Mutations in a Nanobody Against Fibroblast Growth Factor 2

The target is fibroblast growth factor 2: MAAGSITTLPALPEDGGSGAFPPGHFKDPKRLYCKNGGFFLRIHPDGRVDGVREKSDPHIKLQLQAEERGVVSIKGVCANRYLAMKEDGRLLASKCVTDECFFFERLESNNYNTYRSRKYSSWYVALKRTGQYKLGPKTGPGQKAILFLPMSAKS

The starting binder is a nanobody, numbered sequentially along its chain: EVQLVESGGGLVQPGGSLRLSCAASGFTIEYRSQSWVRQAPGKGLEWIGRILDQGSVGYNPSLKSLVTISRDNSKNTLYLQMNSLRAEDTATYYCATSHYVHSIAGFLKWGQGTTVTVSS

Folding the sequences together gives this model.
Amino acid sequence: MAAGSITTLPALPEDGGSGAFPPGHFKDPKRLYCKNGGFFLRIHPDGRVDGVREKSDPHIKLQLQAEERGVVSIKGVCANRYLAMKEDGRLLASKCVTDECFFFERLESNNYNTYRSRKYSSWYVALKRTGQYKLGPKTGPGQKAILFLPMSAKS
Amino acid sequence: EVQLVESGGGLVQPGGSLRLSCAASGFTIEYRSQSWVRQAPGKGLEWIGRILDQGSVGYNPSLKSLVTISRDNSKNTLYLQMNSLRAEDTATYYCATSHYVHSIAGFLKWGQGTTVTVSS
């Protein structure tokens, strides 16, 4: 389970403890820019998931939160919903955190990340060149559609 | 492939200064957030501060007056300047890259660390 170089490091204290990260002051919400077509991942208030190129769209502001090493949830800040991969490969966003809301986050070369469903571990978060999400079963390694560049939402 | 390598540690006298470097390869530091973290012998991890992809820097309030974080995007290198060092600053210093900063579980990559010893 524990990564080699970091297995000897204890977890930092919760926010507010000695040496802890102060809550909120160091949050870094992101926009996830997909290499395939240049769309930002968008989580709508009703739970729909798609992509949009407009940098000012409020629903591309996402909070990535580590649940454990290498595993994140992805929350739409405005929608207050968590991205989920469903058993049929649909992407949608849920008000409640479930086991479908967790993704292996991997830093690939050339600054892109991939987000692979922990529950459906052959399937990736992906956007098509149309801006629609790509169904999980149609995703796989090597595709541009699964490559996301996390960009600060404050810029 | 993707690596962070700290350097610049060593023995320094109390009251001295030291500049640590963190060279990144396999990714571009300008596009990501980086943090400095330290661990004194027998102690837990202590977050020092971070620099965001757009350049904004934030510090642990207890260390803010003693440290300066900067980077040189053309060299893909992060820096930690430490001044007025005391024995209690003896620690292994790590750089790390992450997407949020309130838990080390969110740090994607860590360097191997560089050791600073402050001693007469």

Every structure and effect described here comes from computational prediction rather than measurement.

Trial 1 combines D53->H in the binder's CDR2 with I104->V in CDR3. D53 forms a salt bridge with target K30, and I104 rests against target L12. Next to the starting design, the variant is predicted to bind worse. It has no reliable pose, so its contacts are unknown. Losing the charge pair or shortening the hydrophobic side chain could each be responsible.

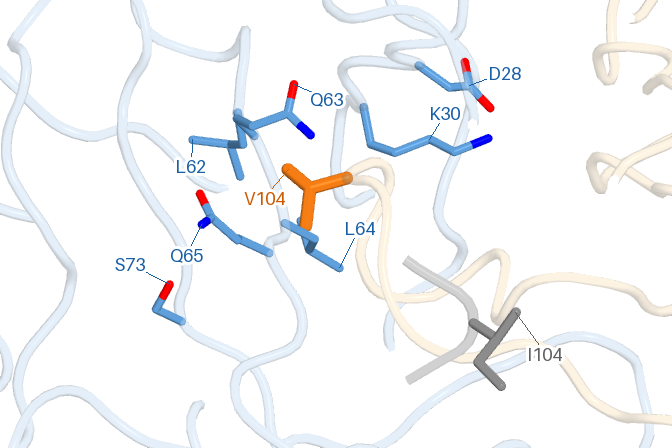
I104->V is overlaid on the earlier design's pose near target D28, K30 and L64, with the old side chain gray, the new one orange and target residues blue. Dashes in these pictures mark polar contacts in a single prediction; the text follows the consensus of the predictions, so the two can differ.

Trial 2 makes T28->V in CDR1 of the starting design, where T28 hydrogen bonds to target N111 through both backbone and side chain. Modeling suggests that the binder roughly retains its affinity, and T28 stays. Valine has threonine's shape without its hydroxyl, so the hydroxyl may contribute little, although the pose is too uncertain to confirm this.

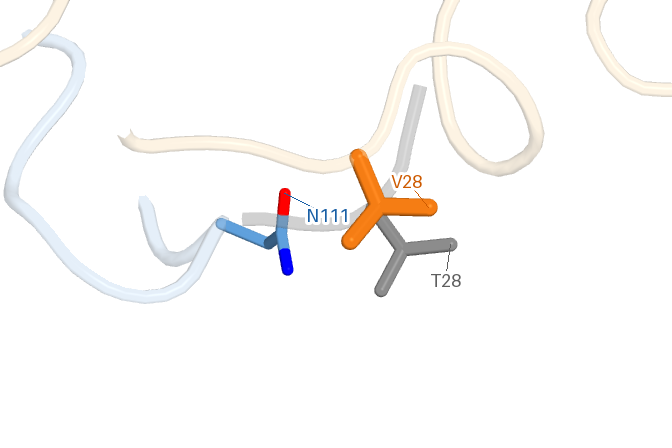
T28->V is shown beside target N111.

Trial 3 pairs Y31->H with R32->V in CDR1. Y31 touches target N111, while R32 lies against target L107 and hydrogen bonds to N113 and the backbone of N111. In silico, affinity declines relative to the starting design. No dependable pose emerges. A valine side chain cannot make arginine's hydrogen bonds, a plausible cost, but the change at position 31 may also matter.

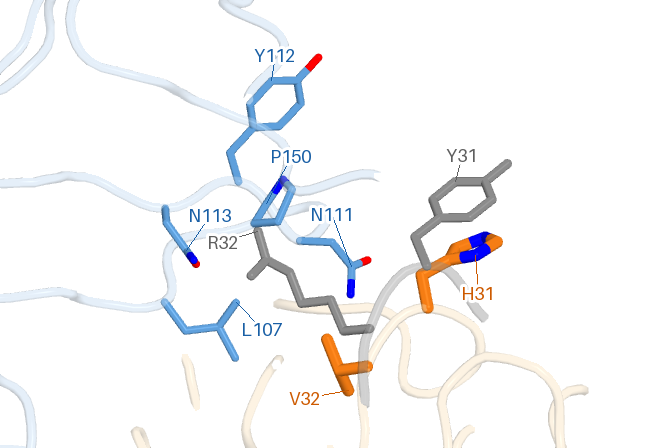
Y31->H and R32->V are shown with target L107, N111 and N113.

Trial 4 introduces V101->R in CDR3, replacing a valine that contacts the ring of target F26. Compared with the starting design, this variant is expected to bind worse. Its placement is uncertain, but a long, charged side chain probably suits this site less well than a compact, neutral one.

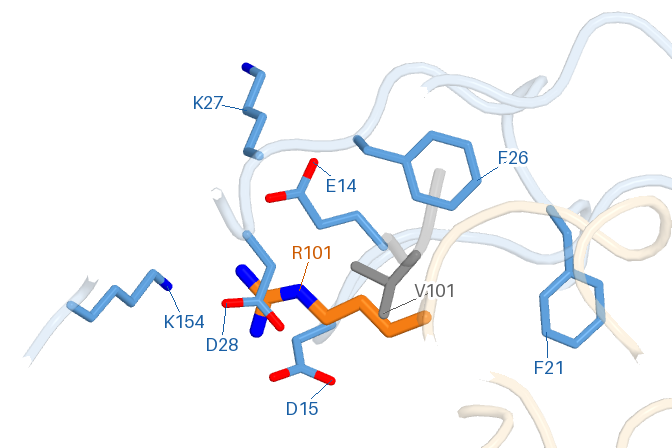
V101->R is shown among target F21, F26, K27 and D28.

Trial 5 makes S33->R in CDR1 and G58->R in CDR2, where neither original residue touches the target consistently. Modeling suggests that the binder loses affinity, so the starting design remains the best so far. There is no trustworthy pose, and the known contacts do not explain the loss. The added bulk or positive charge may be hard to accommodate.

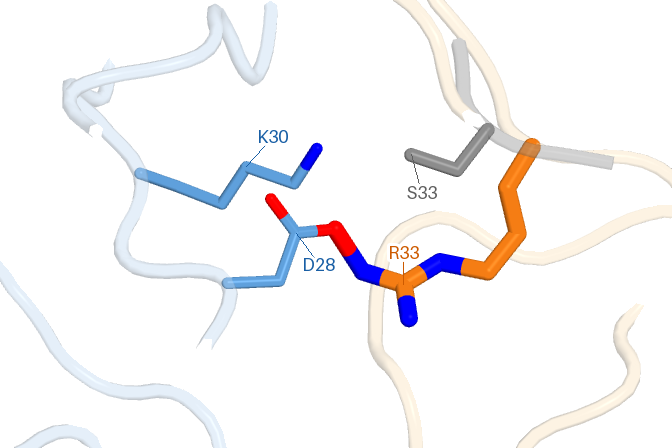
S33->R is shown with target D28 and K30.

Trial 6 combines Y59->V in CDR2 with H99->K and I104->L in CDR3. Y59 has no steady partner, and I104 touches target L12. H99 sits among target K30, L64, E105 and P150, hydrogen bonding to E105. Computed affinity falls below that of the starting design. The pose is unresolved. A lysine near target K30 could be repelled, but the three effects cannot be separated.

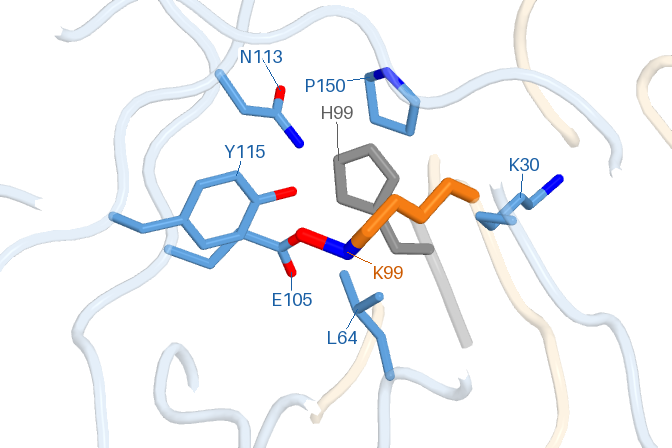
H99->K is shown among target K30, L64, E105 and P150.

Trial 7 makes F27->Y, adding a hydroxyl to a CDR1 ring that lies against target L107. Next to the starting design, the variant is predicted to bind better, and it becomes the best design so far. Y27 itself only grazes target N111. Elsewhere, binder S33 gains a hydrogen bond to target K30 and binder D53 meets target M151, while binder H99 leaves target L64. The benefit may therefore come from small adjustments across the interface.

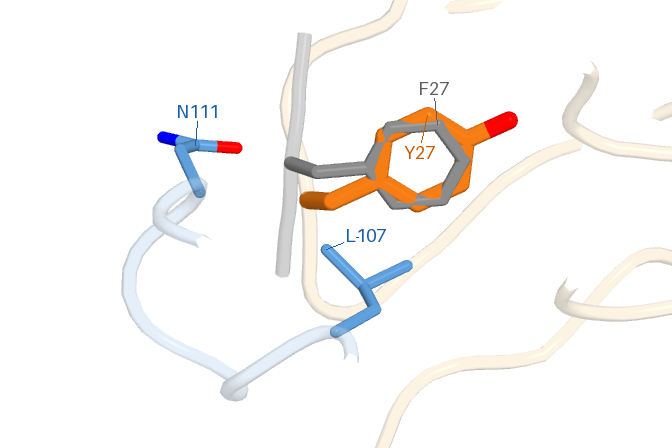
F27->Y is shown with target L107 and N111.

Trial 8 introduces L52->N in CDR2, where leucine touches target D28. Modeling suggests that the binder gains affinity, and the mutation is carried forward. N52 just brushes target S152, and the contacts of binder W47, D53 and I104 with target P22, M151 and L12, respectively, disappear. An amide may suit these polar surroundings, but the contacts offer no clear explanation for the gain.

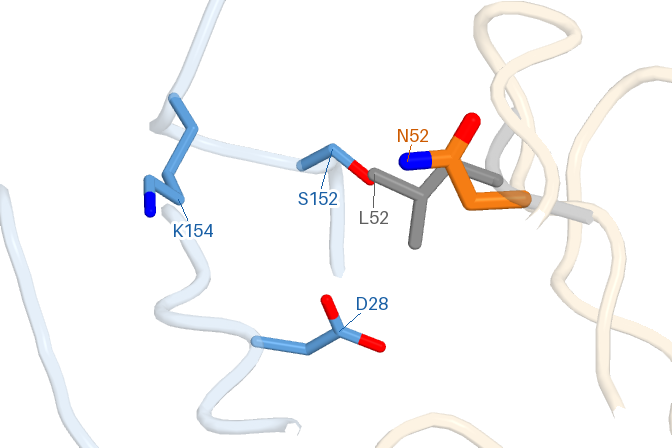
L52->N is shown with target D28, S152 and K154.

Trial 9 pairs R32->Y with D53->F. R32 still engages target L107, N111 and N113, and D53 now hydrogen bonds to the side chain and backbone of target S152. In silico, affinity declines sharply relative to the best design so far. The variant cannot be placed reliably. Both mutations put large rings at hydrogen bonding sites, and either might disrupt the fit.

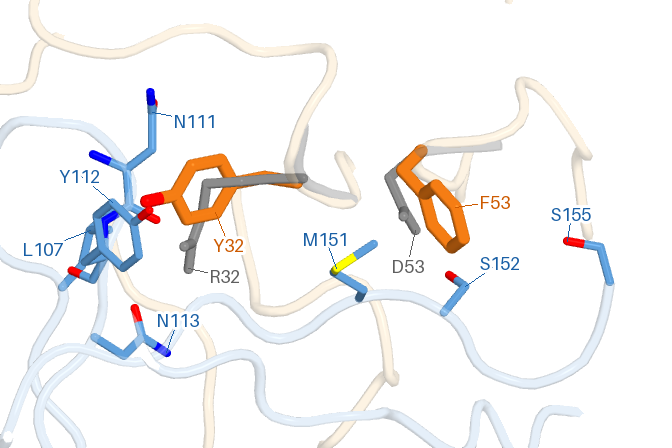
R32->Y and D53->F are overlaid on the earlier design's pose near target L107, N111, N113 and S152.

Trial 10 makes Y100->V and V101->I in CDR3. Y100 contacts target L64 and V72 and hydrogen bonds to E105, while V101 touches target F26. The variant is predicted to bind better than the best design so far, and both mutations are kept. V100 lies along the target strand at L64, Q65 and A66, and I101 reaches target P22 as well as F26. Binder W47 gains a backbone hydrogen bond with target A20 and regains P22, and binder D53 again meets target M151. Together, the branched side chains may seat the loop more snugly.

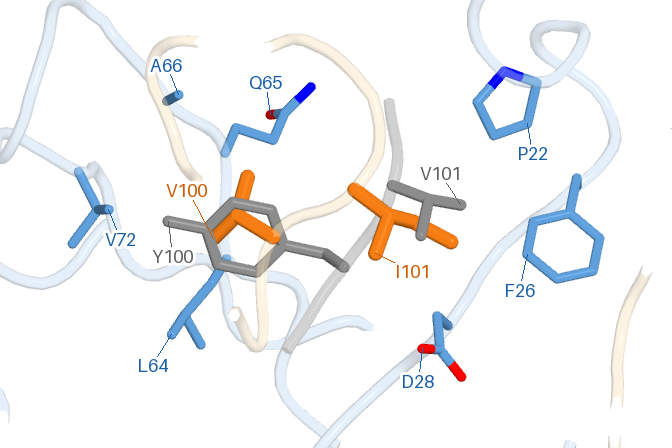
Y100->V and V101->I are shown with target P22, F26, L64, Q65 and A66.

Trial 11 combines D53->F with H102->D in CDR3. D53 touches target M151 and hydrogen bonds to S152. H102 lies against target Q65 and A66, bonding to the latter's backbone. Modeling suggests a large loss of affinity, and neither mutation is kept. No credible pose is available. Both variants containing F53 fare badly, which casts suspicion on losing the S152 bonds, though F53 is never tested alone.

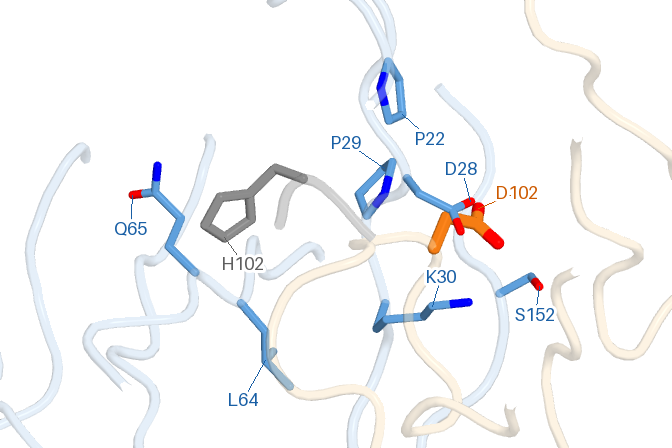
H102->D is overlaid on the earlier design's pose near target D28, K30, L64 and Q65.

Trial 12 makes Y31->F, R32->H and V100->Y. Y31 now touches target L149, R32 engages target L107, N111 and N113, and V100 follows target L64 to A66. Computed affinity drops relative to the best design so far, which stays unchanged. In a shifted pose, F31 contacts target N111 and L149, H32 bonds to the target N111 backbone, and Y100 recovers its bond to target E105. Binder H99 loses target K30, however, and binder H102 loses target A66. The larger residue at 100 may displace its neighbors, although the CDR1 mutations could contribute.

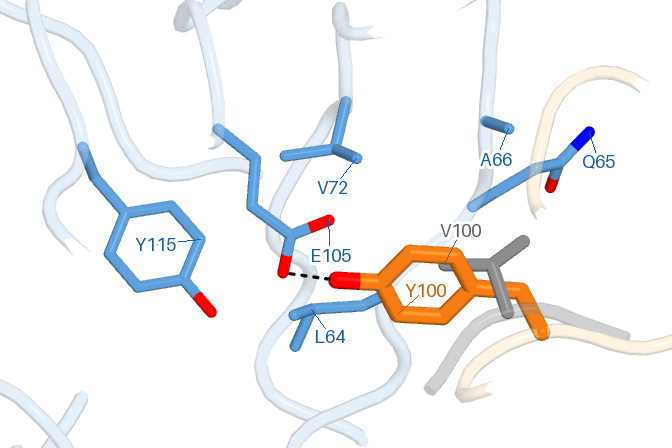
V100->Y is shown with target L64, A66, V72 and E105.

Trial 13 combines R50->N in CDR2 with A105->E and F107->R in CDR3. R50 forms a salt bridge with target D28, A105 touches target E68 and shares a backbone hydrogen bond with G70, and F107 rests on target F21. Next to the best design so far, the variant is predicted to bind far worse and is set aside. Its pose is uncertain. Possible causes include the lost salt bridge, an acid placed beside target E68, and a charge replacing an aromatic contact.

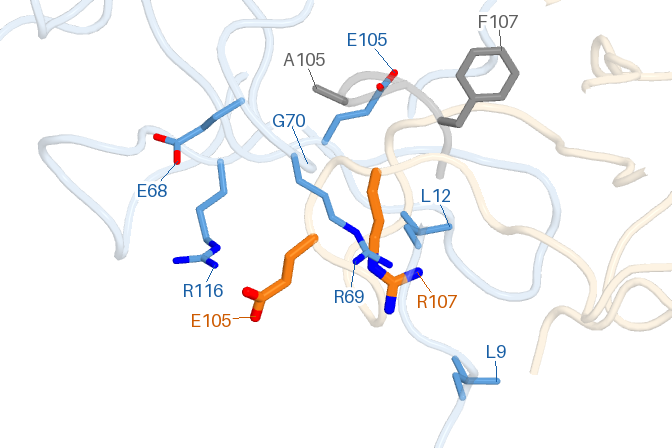
A105->E and F107->R are overlaid on the earlier design's pose near target L9, L12, E68 and G70.

Trial 14 pairs S33->T with F107->Y. S33 hydrogen bonds to target K30, and F107 contacts target F21. Modeling suggests that affinity stays about the same, and the mutations are not adopted. Both new residues keep those interactions, probably because the hydroxyl and the ring are preserved. Binder H102 loses its hold on target Q65 and A66 with little apparent net cost.

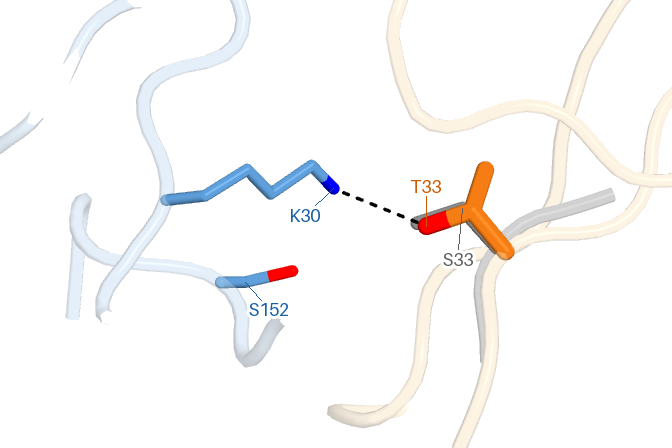
S33->T is shown with target K30 and S152.

Trial 15 makes R32->H, N52->L and I101->T. R32 engages target L107, N111 and N113, N52 now hydrogen bonds to target S152, and I101 contacts target P22 and F26. In silico, affinity improves over the best design so far, and all three mutations are carried forward.

The pose shifts. H32 lies against target L107 and L149 and keeps the bond to the N111 backbone, while L52 returns to target D28. T101 touches target Q63 and bonds to the L64 backbone through both its own backbone and its hydroxyl. Binder Y27, Y31 and R50 gain contacts with target L107, N111 and F26, respectively, while binder A105 releases target E68 and G70. The bonds from T101 to the strand are a plausible source of the gain, but no variant isolates them. H32 also appears in the weaker variant of trial 12, and L52 reverses trial 8, so their value may depend on context.

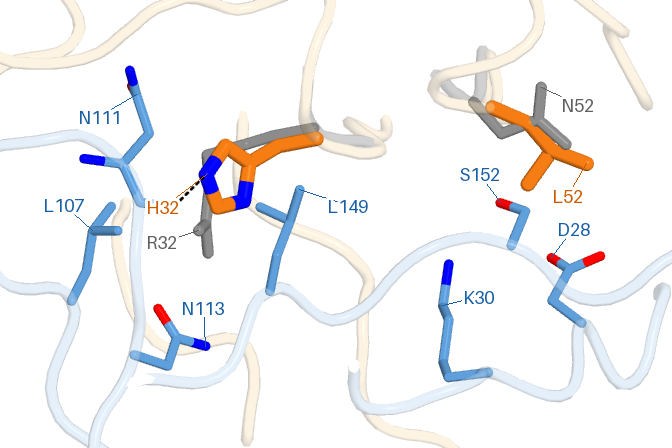
R32->H and N52->L are shown with target D28, L107, N111, L149 and S152.

Trial 16 introduces S103->D in CDR3, where serine only skims target G19, F21 and A66. The variant is expected to bind far worse than the best design so far, so S103 stays. D103 presses against target A66 and the pose moves. Binder H99 and H102 gain target E105 and K27, respectively, while binder H32 loses target L149. Even this lightly engaged position may lack the room or the solvent access that a carboxylate needs.

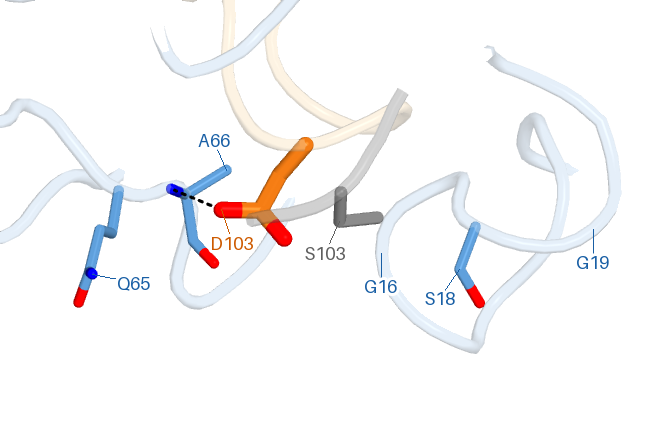
S103->D is shown with target G19, Q65 and A66.

Trial 17 combines R50->L with H99->K. R50 lies against target F26 and forms a salt bridge with D28, and H99 contacts target K30 and P150. Modeling suggests that the binder loses much of its affinity, and both mutations are dropped. No reliable pose is found. Removing the charge pair and placing lysine near target K30 are both plausible causes, consistent with trials 13 and 6.

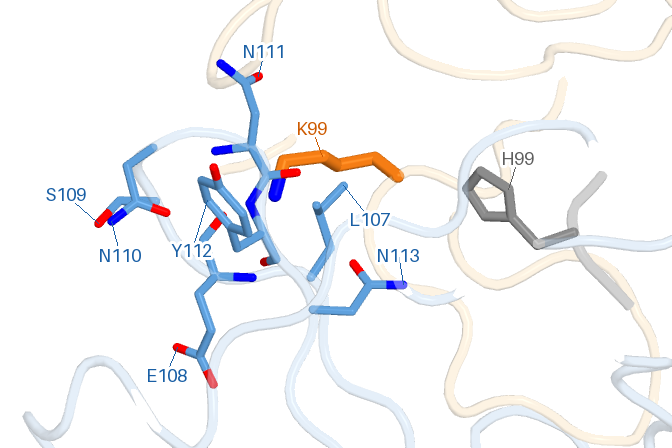
H99->K is overlaid on the earlier design's pose near target L107 through N113.

Trial 18 makes Y31->K, S103->D and A105->V. Y31 contacts target N111, S103 lightly touches target G19, F21 and A66, and A105 grazes target L12, G19 and R69. Computed affinity falls far below that of the best design so far. The new contacts cannot be established. D103 is strongly unfavorable by itself and could account for the result, leaving the other two mutations hard to judge.

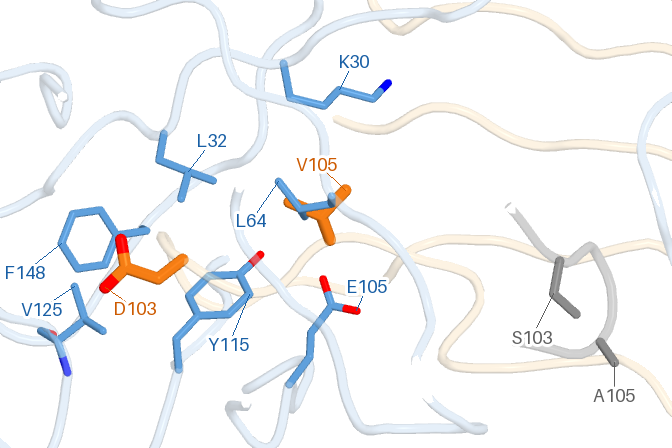
A105->V and S103->D are overlaid on the earlier design's pose near target K30, L64, E105 and Y115.

The best design overall comes from trial 15. It differs from the start by F27->Y, R32->H, Y100->V and V101->T, has a confidently modeled interface, and is predicted to bind far better. Its sequence is: EVQLVESGGGLVQPGGSLRLSCAASGYTIEYHSQSWVRQAPGKGLEWIGRILDQGSVGYNPSLKSLVTISRDNSKNTLYLQMNSLRAEDTATYYCATSHVTHSIAGFLKWGQGTTVTVSS

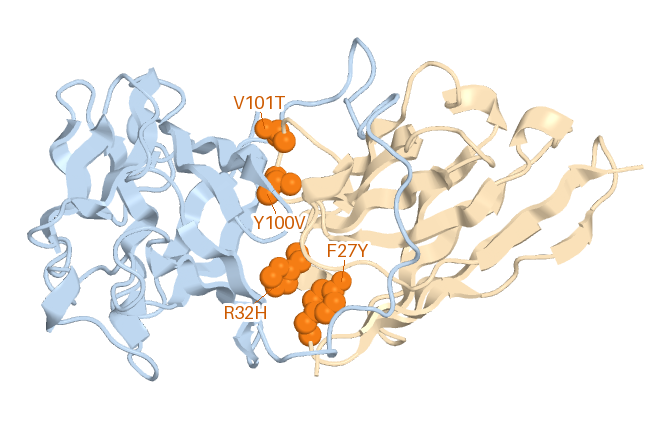
The final complex shows the target in pale blue and the binder in pale orange, with side chains that differ from the start as orange spheres.

Against this target, the predictions favor hydrophobic contacts bordered by specific polar bonds. In CDR1, rings at binder positions 27, 31 and 32 cover target L107, N111 and L149. Histidine or arginine at 32 can bond to the target N111 backbone, and a small hydroxyl residue at 33 reaches target K30. In CDR2, the favored residues are R50, paired with target D28, and D53, bonded to target S152.

In CDR3, the predictions favor H99 against target K30 and P150, followed by compact, branched residues: V100 on target L64 and A66, and T101 bonded to the same strand's backbone. Binder I104, an aromatic residue at 107 and framework W47 gather around target F21, while framework Y94 and W110 cover target L9.

The clearest things to avoid are arginine at binder position 101 and aspartate at 103, each of which lowers predicted affinity alone. Replacing R50 or D53, or placing lysine at 99 or valine or tyrosine at 32, also looks unfavorable, though that evidence comes only from combined mutations.